# Editing an antibody Fv against a bacterial SprT-like domain-containing protein

Target, the SprT-like domain-containing protein: MQVRMLGKRWRLRFVLNLGANRGDCDAPDRRAKEIRVAAGLRGEERLEVLIHELVHAAGWHIDESFVERFAADAARVLWRLGYRDARRSAKERR

Starting heavy and light chains, each numbered sequentially: VH: EVQLVESGGGLVQPGGSLRLSCAASGYTISIDYTHWVRQAPGKGLEWVARVFPLNGETSYNQKFKGRFTLSVDNSKNTAYLQMNSLRAEDTAVYYCARLAMAWWGQGTLVTVSS VL: DIQMTQSPSSLSASVGDRVTITCRSSQSIQSKFGRNLLHWYQQKPGKAPKLLIYTANRLESGVPSRFSGSGSGTDFTLTISSLQPEDFATYFCSQSLSTPYTFGQGTKVEIK

Structure prediction before any mutation:
Amino acid sequence: MQVRMLGKRWRLRFVLNLGANRGDCDAPDRRAKEIRVAAGLRGEERLEVLIHELVHAAGWHIDESFVERFAADAARVLWRLGYRDARRSAKERR
Amino acid sequence: EVQLVESGGGLVQPGGSLRLSCAASGYTISIDYTHWVRQAPGKGLEWVARVFPLNGETSYNQKFKGRFTLSVDNSKNTAYLQMNSLRAEDTAVYYCARLAMAWWGQGTLVTVSS
Amino acid sequence: DIQMTQSPSSLSASVGDRVTITCRSSQSIQSKFGRNLLHWYQQKPGKAPKLLIYTANRLESGVPSRFSGSGSGTDFTLTISSLQPEDFATYFCSQSLSTPYTFGQGTKVEIK
């Protein structure tokens, strides 16, 4: 899936194997750069990890402590407002 | 493109005080910690503290509790390290760093000597 | 506090050699996201440290590809695959999992 972060193009993938990582992001200076999220994640955790990697894609040198706190808070707000992945939410019970 | 310039170092007697400045310039998003790290002559690196400029939140190495205080002036894109009750062991080059400690200034020397 | 221990404290090698430096943390420095919050720095005399490797294995922009990082949890390695004359420096590992952030004592690399 192609996505844009601050005017730059990224490939977003949900992948089966990231080892110990729940998400990953290429360095912004890569030509064919990717954002990767563990495919087994669901619910608020999936949203949190997605936001976490999007922030890394937007600002590579943003401190990990900030990214973790921001992603957790943003995911919580969006989840409580009812935001869900439409392709995954057909029978999802909160 | 980010430039960090430390200033305020110098010679001070034991028990004295100094205020160090870390001025940032260039196009930078202010959603990142400013860190202070020091290095005594011929020694390794020691993390001192960090401040989040956007909200002023600080975290300190407990070793310096009560003696060192961080603050920010966002209108000047500048962080300050206030150092009080200085000791000979505080003699070091003091660096500021940003962008997950990817960018460092060139340091300012603090010498604490009678 | 998380202690970071480097080995060796110094080494001497020839241009073209493969050099490895190890770093051990006193406890796991893996975050809840699975990232190893272990970073490698190069420092030349009279200069500020330069970030080489972020989160154990991610090479910083502008850093030559002969540098690489590996490891997880508590045991980490910096590798220089073919040592160059400009690689004469002291190398430090660091952790950013918890405050106070801490550094290894350093490894001085001398070129024969």
């Amino acid at each position: 899936m192609q996505v844009r972060m601050l005017g730059k193009r990224w490939r977003l993938r949900f992948v089966l194997n990231l080892g110990a990582n729940r998400g990953d992001c290429d360095a912004p200076d890569r030509r064919a750069k990717e954002i990767r999220v563990a495919a087994g994640l669901r619910g608020e955790e999936r949203l949190e990890v997605l936001i976490h990697e999007l922030v890394h894609a937007a600002g590579w040198h943003i401190d990990e402590s900030f990214v973790e706190r921001f992603a957790a808070d943003a995911a919580r707000v969006l989840w409580r407002l009812g935001y869900r992945d439409a392709r995954r939410s057909a029978k999802e019970r909160r | 493109e980010v430039q960090l310039v430390e200033s305020g170092g110098g010679l001070v007697q034991p028990g004295g005080s100094l205020r160090l400045s870390c001025a940032a310039s260039g196009y930078t998003i202010s959603i990142d910690y400013t860190h202070w790290v020091r290095q005594a002559p011929g020694k390794g690196l020691e993390w001192v503290a960090r401040v989040f400029p956007l909200n002023g939140e600080t975290s300190y190495n407990q070793k310096f509790k009560g003696r060192f205080t961080l603050s920010v002036d966002n209108s000047k894109n500048t962080a300050y390290l206030q150092m009080n009750s200085l000791r000979a062991e505080d003699t070091a080059v003091y660096y500021c760093a940003r962008l997950a400690m990817a960018w460092w200034g060139q340091g300012t020397l603090v010498t604490v000597s009678s | 506090d998380i202690q970071m221990t480097q080995s060796p404290s110094s080494l001497s090698a020839s241009v073209g050699d493969r050099v490895t430096i190890t770093c051990r943390s006193s406890q796991s420095i893996q975050s809840k996201f699975g990232r190893n919050l272990l970073h490698w720095y190069q420092q030349k005399p009279g200069k500020a440290p330069k970030l080489l490797i972020y989160t154990a294995n991610r090479l910083e922009s502008g850093v030559p590809s002969r540098f690489s990082g590996s490891g997880s949890g508590t045991d980490f390695t910096l590798t220089i695959s073919s040592l160059q004359p400009e690689d004469f420096a002291t190398y430090f590992c660091s952790q950013s999992l918890s405050t106070p952030y801490t550094f290894g004592q350093g490894t001085k690399v001398e070129i024969k």

All structures and binding effects described here came from computational prediction, not laboratory measurement.

## The CDR1 loops

Variant 1 changed heavy serine 30 to leucine, heavy aspartate 32 to tyrosine and light serine 31 to asparagine. Heavy Ser30 had no stable contact, heavy Asp32 hydrogen-bonded to the target's Asp63 backbone, and light Ser31 grazed target Glu68. Our model estimated that the edits greatly boosted binding, and they were kept.

Heavy Tyr32 lay against target Ile62, light Asn31 hydrogen-bonded to target Glu64 and Glu68, and heavy Leu30 stayed unengaged. Removing a negative charge and adding an amide donor probably suited this acidic surface, though no edit was tested alone.

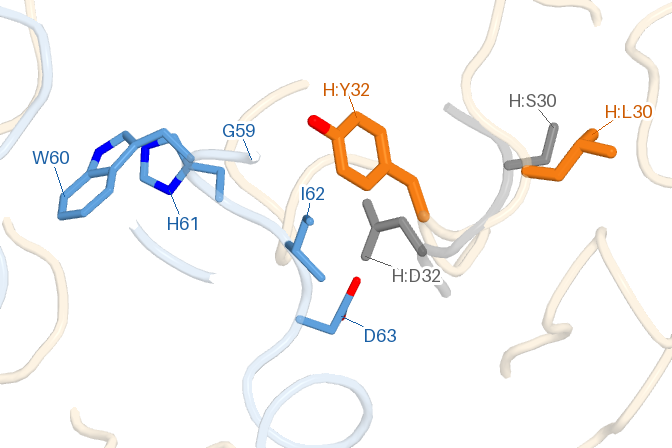
Heavy aspartate 32 to tyrosine and serine 30 to leucine, with old side chains gray, new ones orange and target Gly59 to Asp63 blue. These views use one predicted model apiece and draw its polar contacts as dashes; the text follows the consensus of the predictions, so the two can differ.

## Around target Trp60 and Asp24

Variant 2 changed heavy arginine 50 to serine, light tyrosine 54 to aspartate and light glutamate 60 to serine. The originals hydrogen-bonded to target Ser65, Trp60 and His61, respectively. The prediction: a worse binder than the best design so far. None of the replacements kept a stable contact, probably because they were too short.

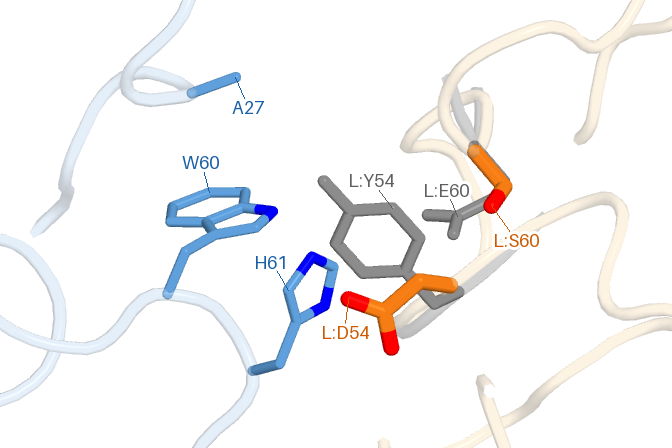
Light tyrosine 54 to aspartate and glutamate 60 to serine, with target Trp60 and His61.

Variant 3 changed light tyrosine 54 to tryptophan and light arginine 58 to serine. The tyrosine touched target Trp60 and His61; the arginine salt-bridged target Asp24 and hydrogen-bonded to the neighboring Cys25 backbone. The predicted binding outcome, against the best design so far, was a loss. The tryptophan rested on target Trp60 and the serine only brushed it, suggesting that a larger ring could not replace the lost polar bonds.

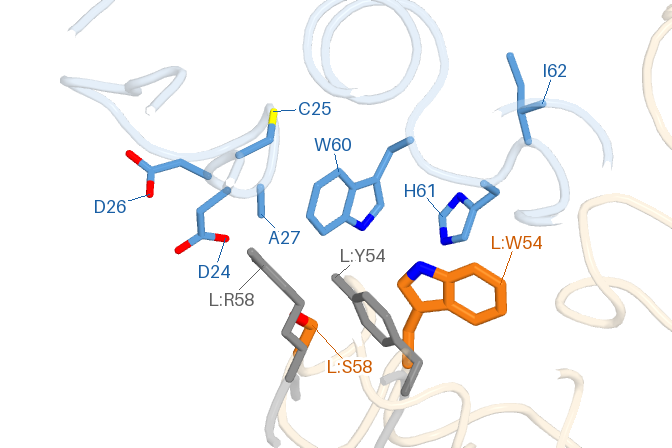
Light arginine 58 to serine and tyrosine 54 to tryptophan, with target Asp24 and Trp60.

Variant 4 changed heavy leucine 99 to isoleucine, light glycine 34 to threonine and light arginine 58 to glutamine. The leucine grazed target His61, the glycine grazed target Ala20 and Asn21, and the arginine paired with target Asp24. Predicted affinity afterward: sharply reduced.

Isoleucine and threonine made closer contact, but the salt bridge vanished, as did hydrogen bonds elsewhere, including the backbone link from light Phe33 to target Arg22. Lost charge and a disturbed light CDR1 were both plausible causes.

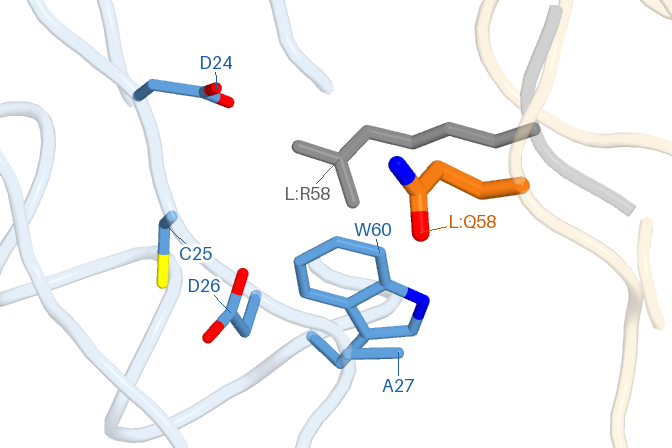
Light arginine 58 to glutamine, with target Asp24, Cys25 and Trp60.

## Light CDR1 and the target helices

Variant 5 changed heavy alanine 100 to lysine and light phenylalanine 33 to serine. The alanine shared a backbone hydrogen bond with target His61; the phenylalanine nestled among target Glu48, Val49, His52 and Glu68. With these edits introduced, the computed verdict for binding was severe impairment. The antibody could not be placed reliably, so lost ring packing or crowding by lysine remained guesses.

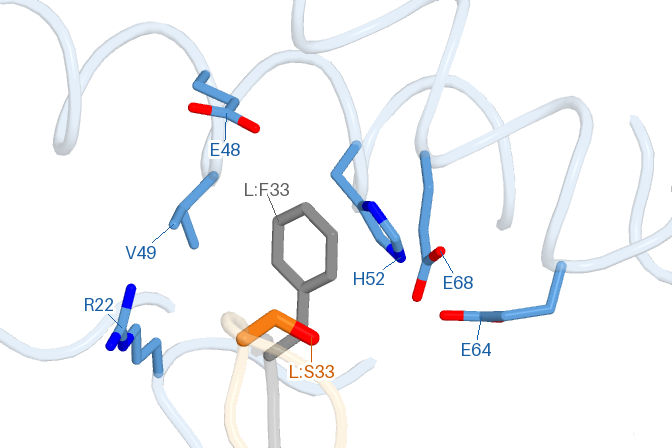
Light phenylalanine 33 to serine, with target Glu48, Val49 and His52.

Variant 6 changed light asparagine 31 to histidine, light glycine 34 to glutamine and light arginine 58 to isoleucine. On the target, the asparagine bonded to Glu64 and Glu68, the glycine skimmed Ala20 and Asn21, and the arginine held Asp24. Our model estimated that binding was greatly diminished. No dependable pose emerged to explain this, although established polar partners had been removed.

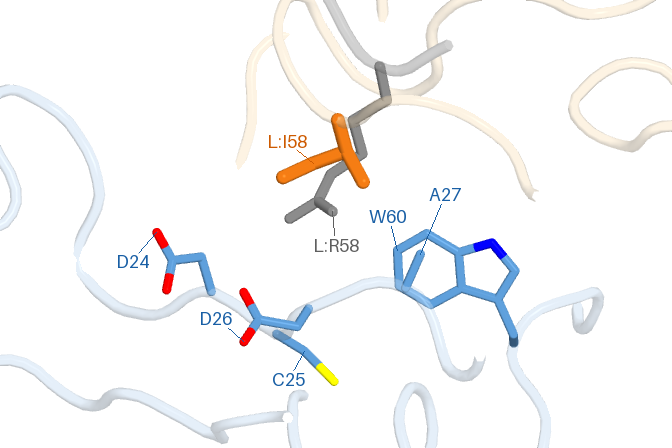
Light arginine 58 to isoleucine, with target Asp24 and Trp60.

Variant 7 changed light asparagine 31 to threonine and light arginine 35 to lysine. The asparagine bonded to target Glu64 and Glu68, while the arginine salt-bridged target Glu53 and Glu64. The pair of edits: a worse predicted binder. Threonine only grazed target Glu68; lysine engaged target His56 and Glu64 but lost Glu53. Positive charge alone seemed unable to span the carboxylates as arginine's broad guanidinium had.

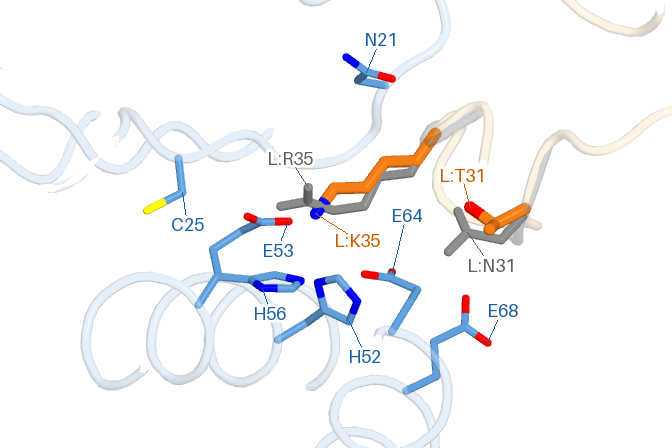
Light arginine 35 to lysine and asparagine 31 to threonine, with target Glu53, Glu64 and Glu68.

## Aromatic residues at the interface

Variant 8 changed heavy tyrosine 33 to tryptophan and light phenylalanine 33 to leucine. The tyrosine contacted target Asp63 and Arg69, and the phenylalanine lay against the target helices. The modelled binding outcome, relative to the best design so far, was a large loss. The pose was too uncertain to show whether tryptophan's bulk or leucine's smaller surface mattered.

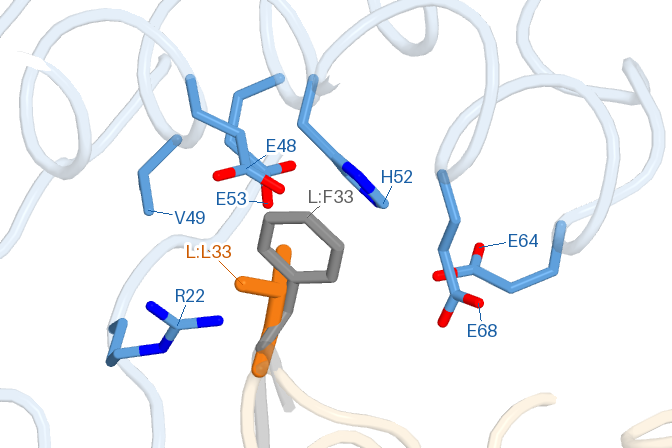
Light phenylalanine 33 to leucine, with target Val49, His52 and Glu68.

Variant 9 changed heavy tyrosine 33 to isoleucine, heavy phenylalanine 52 to glutamine and light arginine 35 to glutamine. On the target, the tyrosine met Asp63 and Arg69, the phenylalanine Phe66, and the arginine Glu53 and Glu64. Expected affinity afterward: much reduced. Isoleucine still touched target Asp63, but both glutamines made only glancing contact. The lost salt bridges were a likely cost.

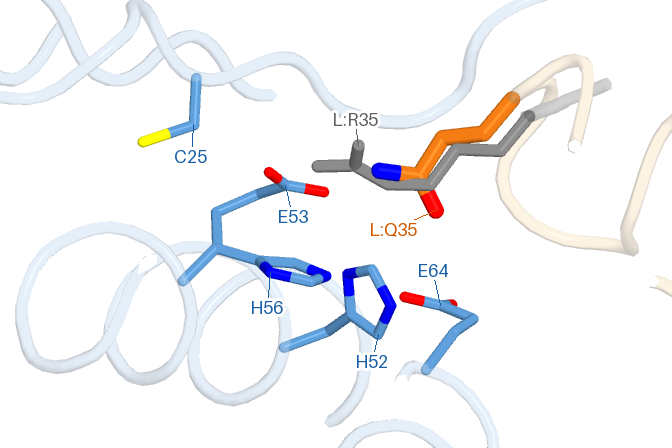
Light arginine 35 to glutamine, with target Glu53, His56 and Glu64.

Variant 10 changed heavy tyrosine 33 to leucine and heavy phenylalanine 52 to threonine, replacing the same partners of target Asp63, Arg69 and Phe66. With these introduced, the predicted verdict was essentially no change in binding, and they were not kept. Leucine preserved the packing and backbone bond with target Asp63, while threonine lost contact. Neither ring seemed essential, which pointed toward the light-chain edit in variant 9.

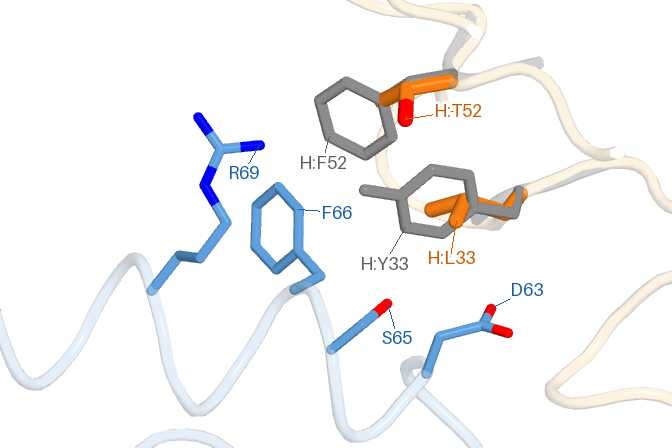
Heavy tyrosine 33 to leucine and phenylalanine 52 to threonine, with target Asp63, Phe66 and Arg69.

## The CDR3 loops and target Phe66

Variant 11 changed heavy leucine 99 to glycine and heavy alanine 100 to serine. The leucine brushed target His61; the alanine bonded to that residue's backbone and touched target Asp63. Our model estimated that the edits boosted binding, and both were carried forward. The contacts stayed the same and did not explain the gain.

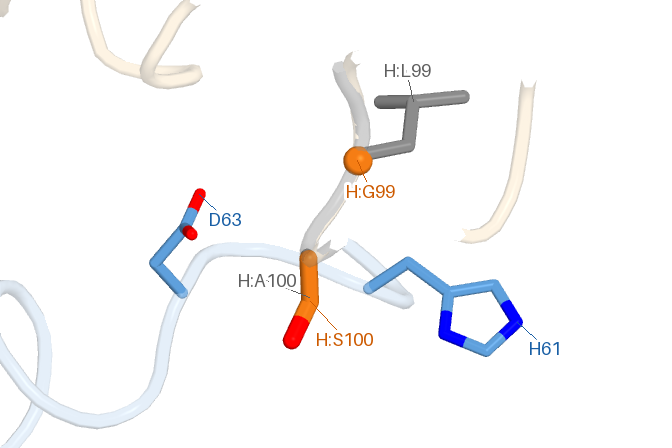
Heavy alanine 100 to serine and leucine 99 to glycine, with target His61 and Asp63.

Variant 12 changed heavy phenylalanine 52 to leucine and light serine 96 to glutamate. The phenylalanine rested on target Phe66, and the serine had no stable partner. The prediction: a better binder, which became the best design so far.

Leucine retained the packing, and heavy Tyr33 again bonded to target Arg69. Light Glu96 reached the backbone of target Glu64, a hydrogen bond that may have offset repulsion from nearby target Asp63.

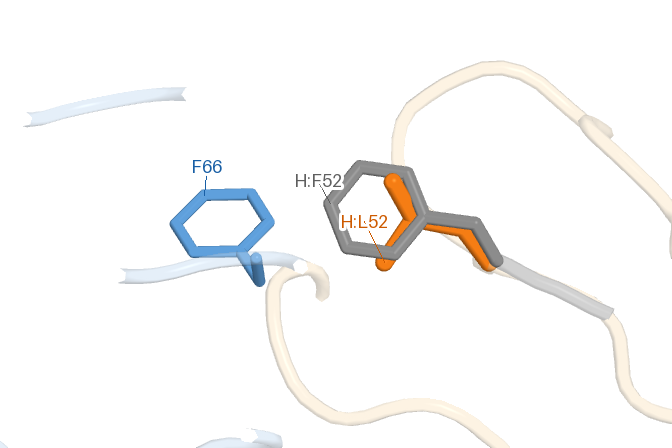
Heavy phenylalanine 52 to leucine, with target Phe66.

## Loop positions outside the contact surface

Variant 13 changed heavy isoleucine 29 to phenylalanine and light asparagine 57 to serine. Neither original consistently touched the target. The computed binding outcome, against the best design so far, was a wash, and the edits were dropped. Neither replacement engaged the target, and contacts lost elsewhere with target Trp60 and His56 apparently cost little.

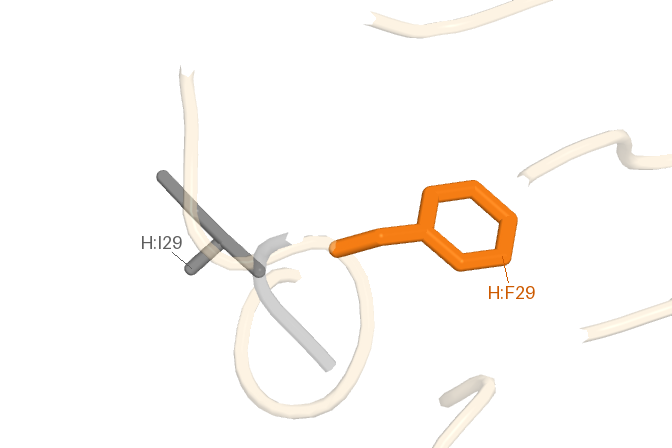
Heavy isoleucine 29 to phenylalanine, with no target residue near enough to draw.

Variant 14 paired heavy isoleucine 29 to phenylalanine with heavy threonine 34 to isoleucine, again at positions without stable contacts. Predicted affinity afterward: about unchanged, so neither was kept. The new side chains were probably too remote to contribute.

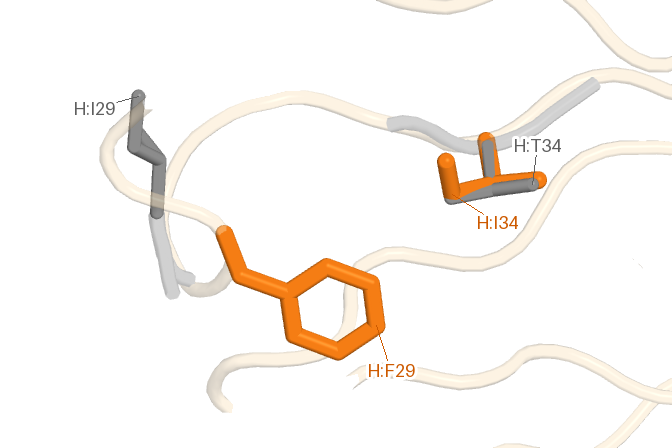
Heavy isoleucine 29 to phenylalanine and threonine 34 to isoleucine, with no target residue in range.

## The light-chain face

Variant 15 changed light glycine 34 to alanine, light leucine 37 to isoleucine and light tyrosine 54 to arginine. On the target, the glycine skimmed Ala20 and Asn21, the leucine touched Glu64, and the tyrosine covered Trp60 and His61. With these introduced, the modelled verdict for binding was severe impairment.

Alanine met target Ala20 and isoleucine kept target Glu64, but arginine only bonded to the backbone of target Trp60, which also lost heavy Tyr32. Poorer aromatic packing may have contributed.

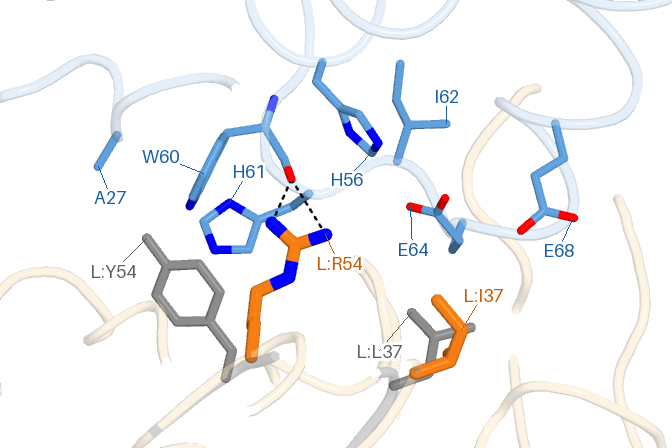
Light tyrosine 54 to arginine and leucine 37 to isoleucine, with target Trp60, His61 and Glu64.

Variant 16 changed light glycine 34 to aspartate and light tyrosine 101 to threonine. The glycine grazed target Ala20 and Asn21, and the tyrosine grazed target Ser65. Our model estimated that the edits greatly diminished binding. Aspartate gained a salt bridge to target Arg22, while threonine lost contact. These contacts explained the drop poorly; the loop perhaps needed glycine's backbone freedom.

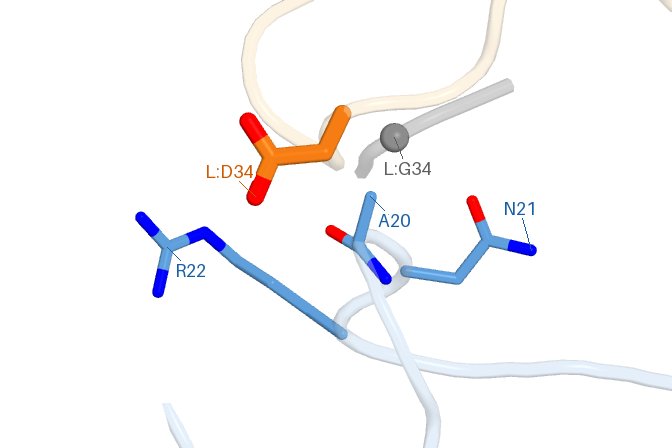
Light glycine 34 to aspartate, with target Ala20, Asn21 and Arg22.

Variant 17 changed heavy tyrosine 33 to arginine, light leucine 37 to phenylalanine and light tyrosine 54 to arginine. On the target, the heavy tyrosine met Asp63 and Arg69, the leucine Glu64, and the light tyrosine Trp60 and His61. The prediction: a far worse binder. Without a trustworthy pose, crowding and repulsion from target Arg69 were only possibilities.

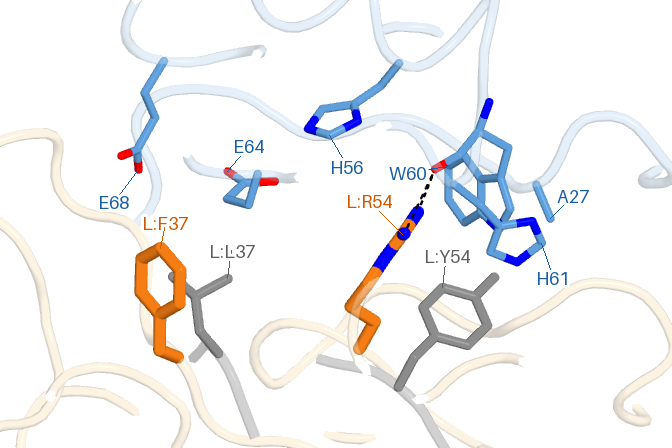
Light tyrosine 54 to arginine and leucine 37 to phenylalanine, with target Trp60 and Glu64.

## The whole interface

Variant 12, which also carried the edits of variants 1 and 11, was best overall, with a confidently modelled interface and far better predicted binding than the start.

Its sequence: VH: EVQLVESGGGLVQPGGSLRLSCAASGYTILIYYTHWVRQAPGKGLEWVARVLPLNGETSYNQKFKGRFTLSVDNSKNTAYLQMNSLRAEDTAVYYCARGSMAWWGQGTLVTVSS VL: DIQMTQSPSSLSASVGDRVTITCRSSQSIQNKFGRNLLHWYQQKPGKAPKLLIYTANRLESGVPSRFSGSGSGTDFTLTISSLQPEDFATYFCSQELSTPYTFGQGTKVEIK

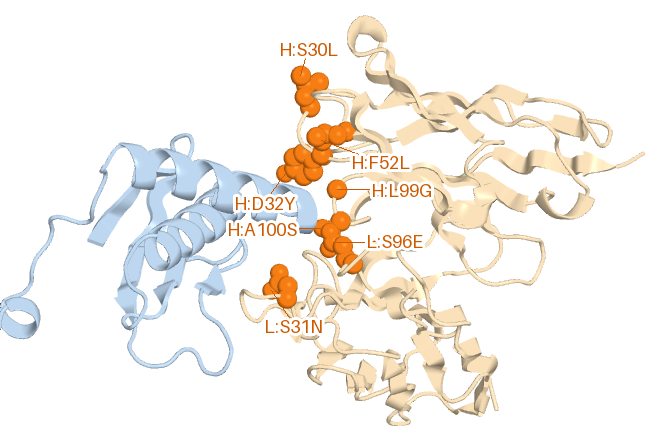
The final complex, with target pale blue, binder pale orange and side chains differing from the start as orange spheres.

Because edits always came in groups, preferences at single positions remained inferences. The predictions favored meeting the target's acids with arginine at light 35 and 58 and an amide at light 31. They favored aromatic packing from light Phe33 on the helices, and from heavy Tyr32 and light Tyr54 around target Trp60. Small residues suited heavy 99 and 100, and leucine at heavy 52 did well alongside glutamate at light 96.

The predictions disfavored combinations that shortened the long polar contact residues, replaced light Phe33 or Tyr54, or gave light Gly34 a side chain, even one that made new contacts.